Target, a bacterial tail assembly chaperone: MEKILYIDGKPVKLKSTGAFMLRYKQQFHRDALKDLYKLQEAVEEETNEETGETVQIIKDIEALNLEIFFDMIWTLAKTANPQIPPAMEWLDTFDEFPLEEILPEALKLIMASMGSTVESKKK

Starting antibody Fv, with heavy (HC) and light (LC) chains each numbered sequentially: VH: QVQLQQSGAELARPGASVKLSCKASGYISEELLINWVKQRTGQGLEWIGEILVEYDLSYYNEKFKGKATLTADKSSSTAYMQLSSLTSEDSAVYFCTRIDGLGIGSDRPLEYWGQGTLVTVSA VL: QAVVTQESALTTSPGETVTLTCRSSTGAVTTSNKANWVQEKPDHLFTGLIGGTSNRFPGVPARFSGSLIGDKAALTITGAQTEDEAIYFCALWYSRRFVFGGGTKLTVL

Folding the sequences together gives this model.
């Protein structure tokens, strides 16, 4: 699953695969599921009543763990383009990095590739 | 089958502590999110909090911070709730219920309930 | 903070359609409130019926359905049966916690 976002006027390709959790752990030595659970403090679900579509939006920027957020975004970007530099160096290439616009799309990609909801496959 | 087996009834004095358990079996998901609910006689239900058993991570209803402490043992799929500084207001039946997954992006289904543990606080 | 309100009691007859409602003090109930409906039968026997507003759990009879009606969550029993006599709770999610309604006692005569 992939999507192109325009960040700071630059096209940034984000990609999530079944390898997301492993890539995240290898790069940052943390568990992606644990970090996703912690993000719930800063986000809430918003539903478009006309389409039924739901997205995760930032409700409390002060509760947002920026390290987790940036690490997850970088992992998606690195998956799409293996040539990008390490996370800090990559983030330094942007003059603006609009968190409230990026997070909903990033979480949508991650959730789609993980399949860890109540709608998990039946056995 | 999914089952939630709770520990037996507790009789305690004011000021004491009790520790209740909730053991899950027959679940499908690797992640187990146990919710705790209080029911006083003649009153409705109150959500106490939740614990993600895999990571021993919990989140509380503000009303129960300081009263309830949630812990978990991943190896036995068991969640615990300790109630401290007991008063007569803590006399109730306490239930556990489960959600598979992390909660984020989840419908938070309260499908399966334990049988309840009666806590009686008397002088 | 948020208060969830249900009818205290409703009476119906076998074969009738009955609708229980669940109102939020904070405004209209939406799918983001992840409404759950739970049945309590005698001796504290709790069974989940509906989650995520309208998703019936496996094994729950098809006569139970969940929806949003106006500003409320609703549980509809189409063709009530005598064994449906129970107390029904709704639970609404508010960002990080559930709030339960007071419960509706359904009598089937």

All structures and binding outcomes described here were predicted computationally rather than measured.

## Variant 1

HC E50→W with LC T30→G was evaluated for binding, and the prediction was strongly unfavorable. HC E50, in CDR-H2, had hydrogen-bonded to target Y37, whereas LC T30, in CDR-L1, had only grazed target E49. The variant could not be placed reliably on the target. A bulky indole may have disrupted the pairing with Y37, although glycine could also have loosened CDR-L1.

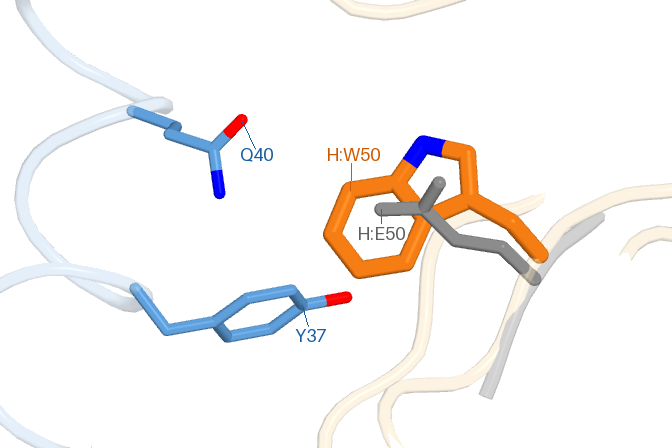
HC E50→W overlaid on the earlier pose, with the old side chain gray, the new one orange, and target Y37 and Q40 blue. The close-ups each come from a single predicted structure, whose polar contacts are dashed; a bond that most other predictions lack is treated as absent in the text.

## Variant 2

With HC Y55→P and LC R96→K, the modelled hold on the target loosened sharply. HC Y55, in CDR-H2, had hydrogen-bonded to target D31 and covered D31, L33 and K34; LC R96, in CDR-L3, had rested against target Q40. No dependable complex emerged. Proline removes the aromatic surface and constrains the backbone, a plausible but unisolated cause.

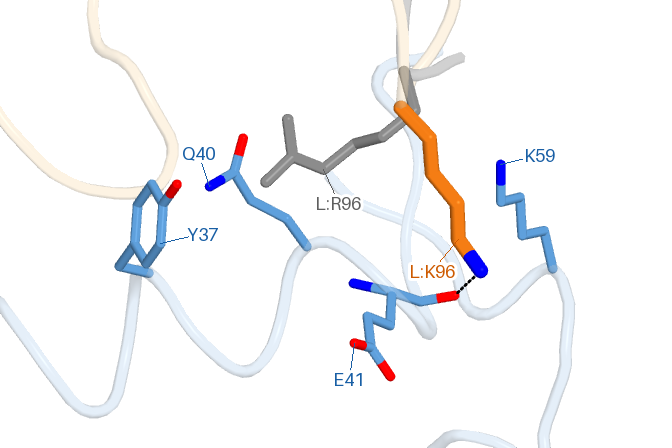
LC R96→K with target Y37, Q40, E41 and K59.

## Variant 3

The HC E31→A, HC Y55→F variant was predicted to bind more strongly than the running best. In CDR-H1, alanine gave up the glutamate's contact with target L33. HC F55 still covered target D31, L33 and K34 without the hydrogen bond, and LC R96 gained a salt bridge to target E41. Removing an acidic group from beside a leucine may have helped, but neither change was tested alone. Both were carried forward.

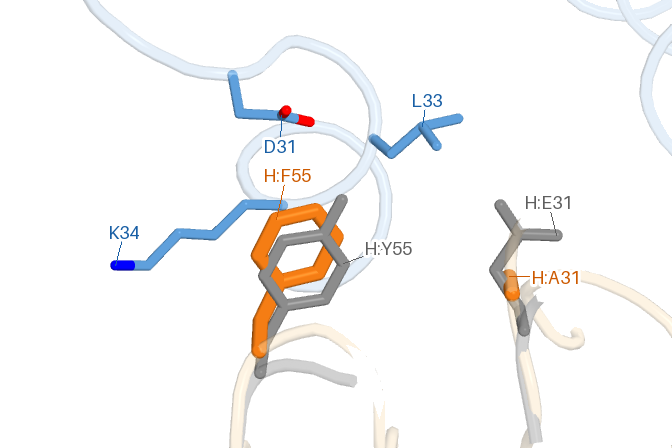
HC Y55→F and HC E31→A with target D31, L33 and K34.

## Variant 4

Predicted affinity for LC R96→Y was severely compromised. The arginine had engaged three target residues: Y37 by a hydrogen bond, Q40 by packing and E41 by a salt bridge. Tyrosine merely brushed target K59. HC L33 gained contact with target Y37, but the HC L102 backbone lost its hydrogen bond to target Q40. A neutral ring apparently could not replace arginine's charge and flexible reach.

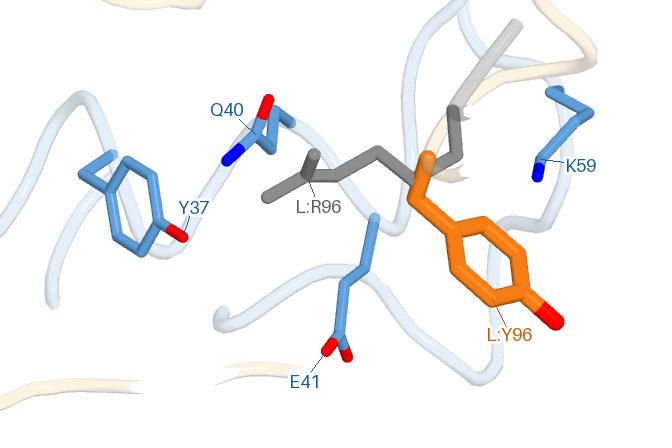
LC R96→Y with target Y37, Q40, E41 and K59.

## Variant 5

Introduced into the running best, HC Y27→S and HC G105→R produced a loss in computed binding. HC position 27, in CDR-H1, had no persistent target contact before or after. HC G105, in CDR-H3, had skimmed target E45, Q56 and M111; arginine packed against M111, while HC L33 met target Y37. A charge beside methionine, or altered loop shapes, may have outweighed the added packing.

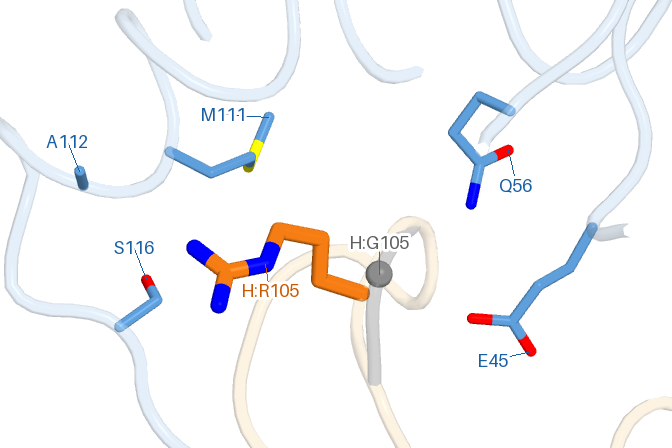
HC G105→R with target E45, Q56 and M111.

## Variant 6

The expected affinity of the HC I104→M, LC S32→Y variant sank below that of the running best. In CDR-H3, methionine kept target Q40 and M111 but exchanged Q56 for L36. In CDR-L1, tyrosine replaced serine's hydrogen bonds to target T47 and the E45 backbone with packing against E45, T47 and T54. LC T31 also lost its hydrogen bond to target T47, and LC R96 its salt bridge. These polar losses may explain the decline.

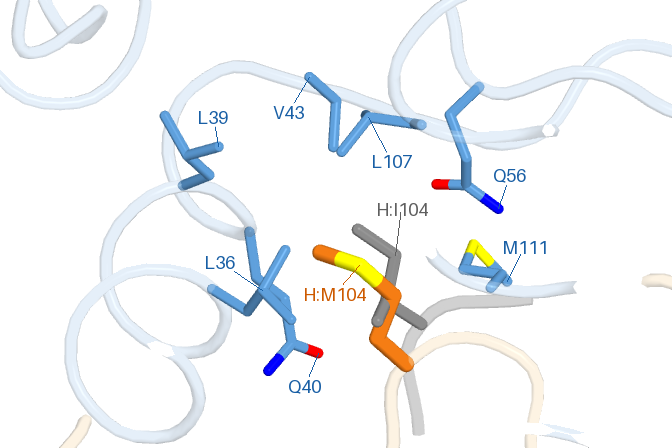
HC I104→M with target L36, Q40, Q56 and M111.

## Variant 7

HC F55→Y with HC I99→T was evaluated, and the computed effect was neutral. Tyrosine restored the hydrogen bond to target D31 with the same packing partners, while HC position 99, in CDR-H3, made no lasting contact either way. Unless the changes offset each other, the hydroxyl added little to the ring. The running best was retained.

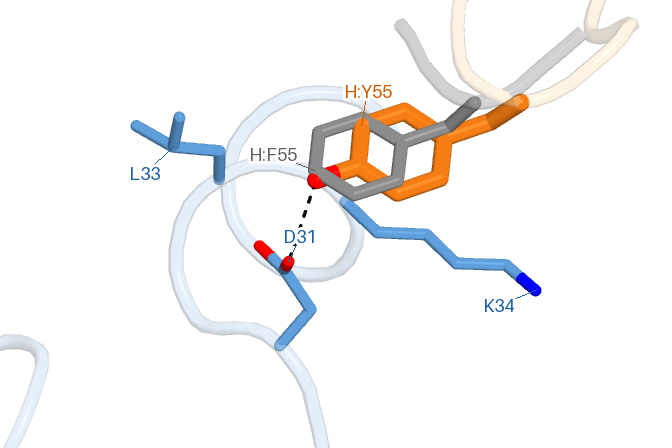
HC F55→Y with target D31, L33 and K34.

## Variant 8

With HC G103→F, the predicted hold on the target tightened. This CDR-H3 glycine had scarcely reached target Q40, whereas phenylalanine lay across the helical residues L33, L36, Y37 and Q40. HC L102 gave up target L33 and its backbone hydrogen bond to Q40, and LC T31 lost its bond to target T47. Covering this largely hydrophobic patch seemingly more than repaid those losses, and the change was kept.

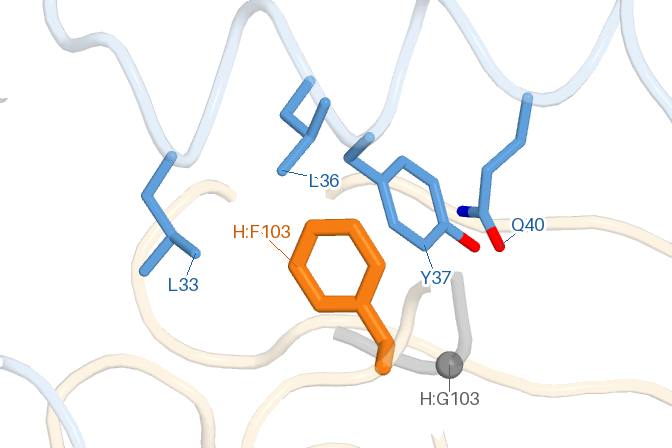
HC G103→F with target L33, L36, Y37 and Q40.

## Variant 9

The HC L33→V variant was expected to bind more weakly than the running best. Both side chains at this CDR-H1 position only grazed target Y37, so local contacts did not explain the result. Elsewhere, LC T31 and LC S32 gained hydrogen bonds, but target Q40 lost its hydrogen bond with HC R108 and its packing with LC R96, suggesting an indirect effect.

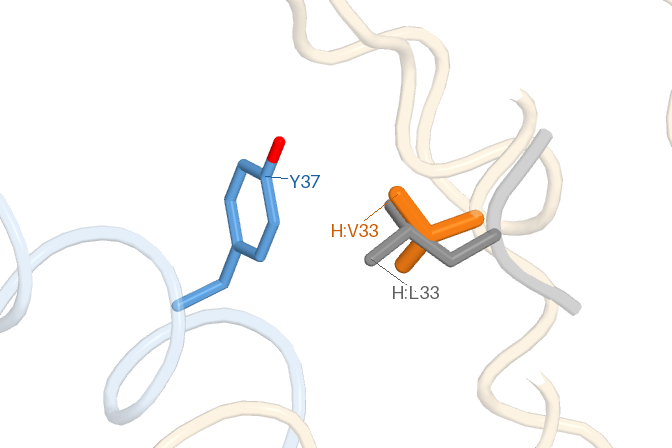
HC L33→V with target Y37.

## Variant 10

For HC L52→I, modelled affinity was greatly compromised. The CDR-H2 residue lay against target Y37 in both forms. HC Y59 gained packing with target Y37 and LC S32 with target E45, but HC F103 lost target L36 and Q40. Moving the side-chain branch closer to the backbone may have shifted the fit around Y37 enough to unseat that phenylalanine.

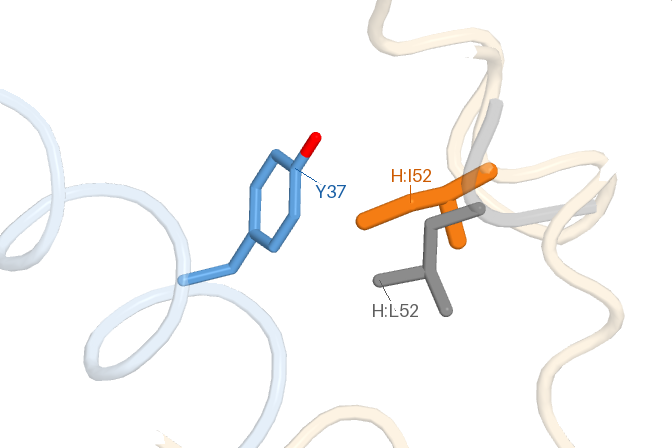
HC L52→I with target Y37.

## Variant 11

Added to the running best, HC L57→F and LC S32→H produced a large predicted loss in binding. In CDR-H2, phenylalanine retained leucine's partners, target K34, Y37 and K38. Histidine traded serine's hydrogen bond to target T47 for one to the E45 backbone, plus packing against E44 and E45. LC S95 switched its hydrogen bond from target E44 to K59. The contacts did not clearly explain so large a loss, though either ring may have caused crowding.

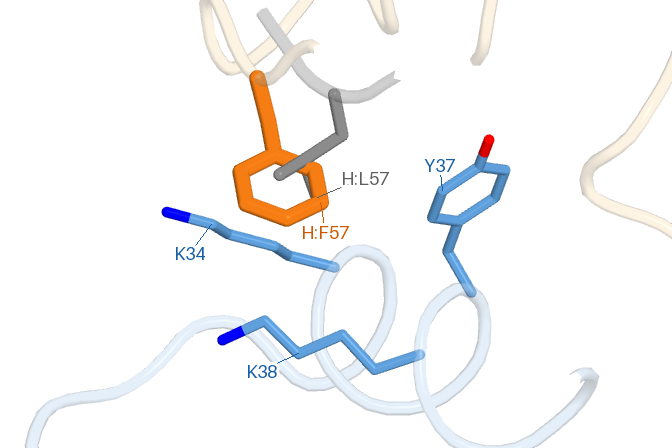
HC L57→F with target K34, Y37 and K38.

## Variant 12

The HC F55→D variant's computed affinity fell far below that of the running best. Phenylalanine had covered target D31, L33 and K34; aspartate packed only against K34 and brought its negative charge close to D31. Lost nonpolar contact and charge repulsion probably both contributed.

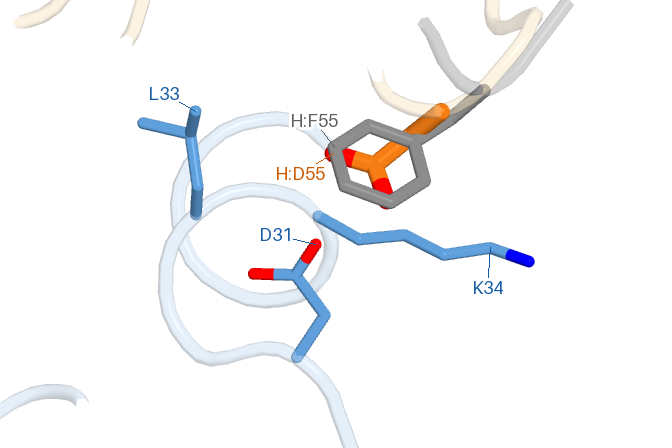
HC F55→D with target D31, L33 and K34.

## Variant 13

HC I104→L was assessed for binding, and the prediction was favorable. Leucine met the same target residues as isoleucine, namely L36, Q40, Q56 and M111, while HC Y27 lost contact with target K122. The contacts alone did not account for the gain; leucine's branching may simply have suited this site better. The change was carried forward.

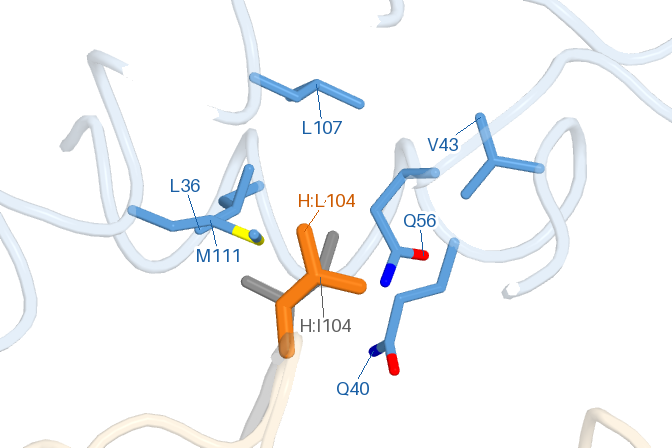
HC I104→L with target L36, Q40, Q56 and M111.

## Variant 14

With HC L33→V, now made in the updated running best, the modelled hold loosened. Here leucine had packed against target Y37, and valine kept no stable contact, although HC A31 gained one with target L33. Valine thus fared worse in both backgrounds, perhaps because its shorter, β-branched side chain supported the region around Y37 less well.

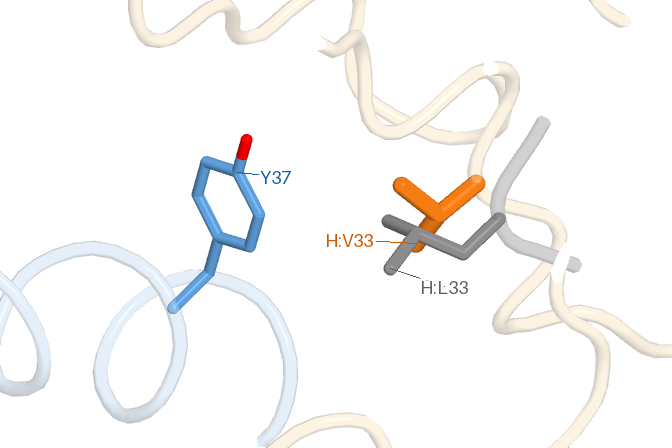
HC L33→V with target Y37.

## Variant 15

The HC E50→Y, HC L102→H variant was predicted to bind far more weakly than the running best. HC E50 had hydrogen-bonded to target Y37, and HC L102, in CDR-H3, had nestled against target L36, M111, M114 and G115. No trustworthy binding geometry was found. As in variant 1, an aromatic residue had replaced HC E50, but a polar histidine on this nonpolar surface could equally have been responsible.

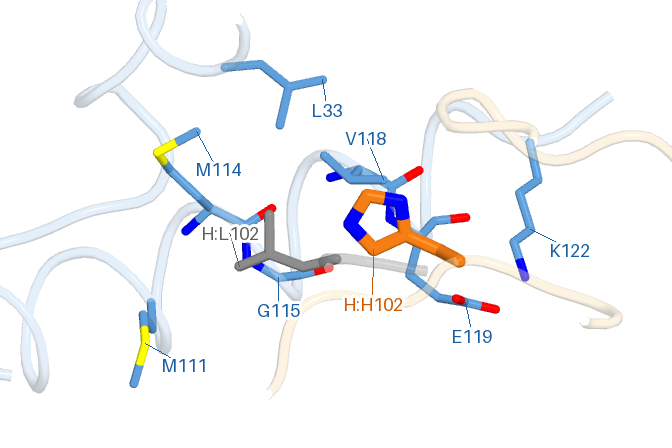
HC L102→H overlaid on the earlier pose, with target L33, M111, M114 and G115.

## Variant 16

Expected affinity for HC F55→N with HC L57→V was heavily compromised. Together, the original residues had spanned target D31, L33, K34, Y37 and K38. The variant's position on the target was too uncertain to assign contacts. Shrinking both side chains presumably removed too much of the nonpolar face of CDR-H2.

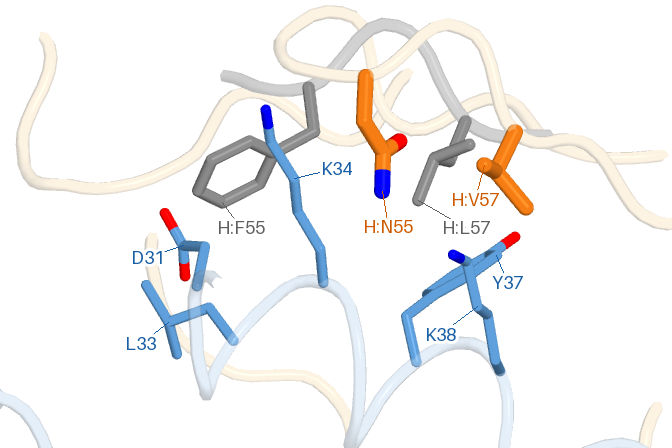
HC F55→N and HC L57→V with target D31, L33, K34, Y37 and K38.

## Variant 17

Introduced together, HC E30→I and HC A31→L lowered predicted binding. In CDR-H1, E30 had packed against target L33 and formed a salt bridge with K121, despite lying near the acidic D31. Isoleucine only brushed target L33 and V118, while the new leucine packed against both. HC L102 lost target M114, and HC F103 lost target L33. The missing salt bridge or displacement of CDR-H3 may have been the cost.

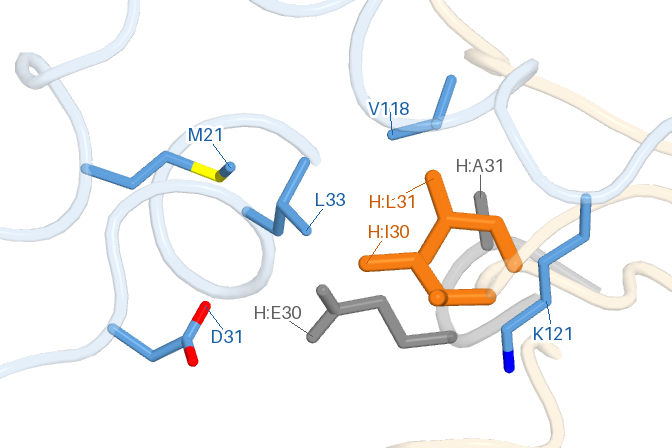
HC E30→I and HC A31→L with target D31, L33, V118 and K121.

## Final design and the target's preferences

The overall best was variant 13, carrying HC E31→A, Y55→F, G103→F and I104→L: VH: QVQLQQSGAELARPGASVKLSCKASGYISEALLINWVKQRTGQGLEWIGEILVEFDLSYYNEKFKGKATLTADKSSSTAYMQLSSLTSEDSAVYFCTRIDGLFLGSDRPLEYWGQGTLVTVSA VL: QAVVTQESALTTSPGETVTLTCRSSTGAVTTSNKANWVQEKPDHLFTGLIGGTSNRFPGVPARFSGSLIGDKAALTITGAQTEDEAIYFCALWYSRRFVFGGGTKLTVL

It was predicted to bind far better than the starting design, with moderate confidence in the modelled interface.

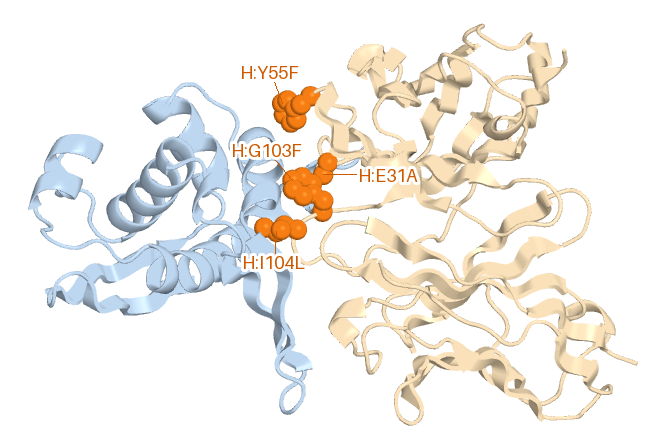
The final complex, with the target pale blue, the binder pale orange and side chains differing from the start as orange spheres.

The predictions favored closely fitted hydrophobic side chains over the target's helices. These were an aromatic ring at HC 55 over target D31, L33 and K34, phenylalanine at HC 103 across target L33, L36, Y37 and Q40, leucines at HC 102 and 104 against target L36 and M111, and leucines at HC 33, 52 and 57 around target Y37. Polar pairs completed the interface: HC E30 with target K121, HC E50 with target Y37, HC R108 with target Q40, LC K34 with target E45 and LC S95 with target E44. Arginine was preferred at LC 96, beside target Q40.

In single changes, the predictions disfavored aspartate at HC 55, tyrosine at LC 96 and the β-branched replacements at HC 33 and 52. Less certainly, because the changes came in pairs, they argued against aromatics at HC 50, HC 57 or LC 32, histidine at HC 102, arginine at HC 105, and larger hydrophobic residues at HC 30 and 31.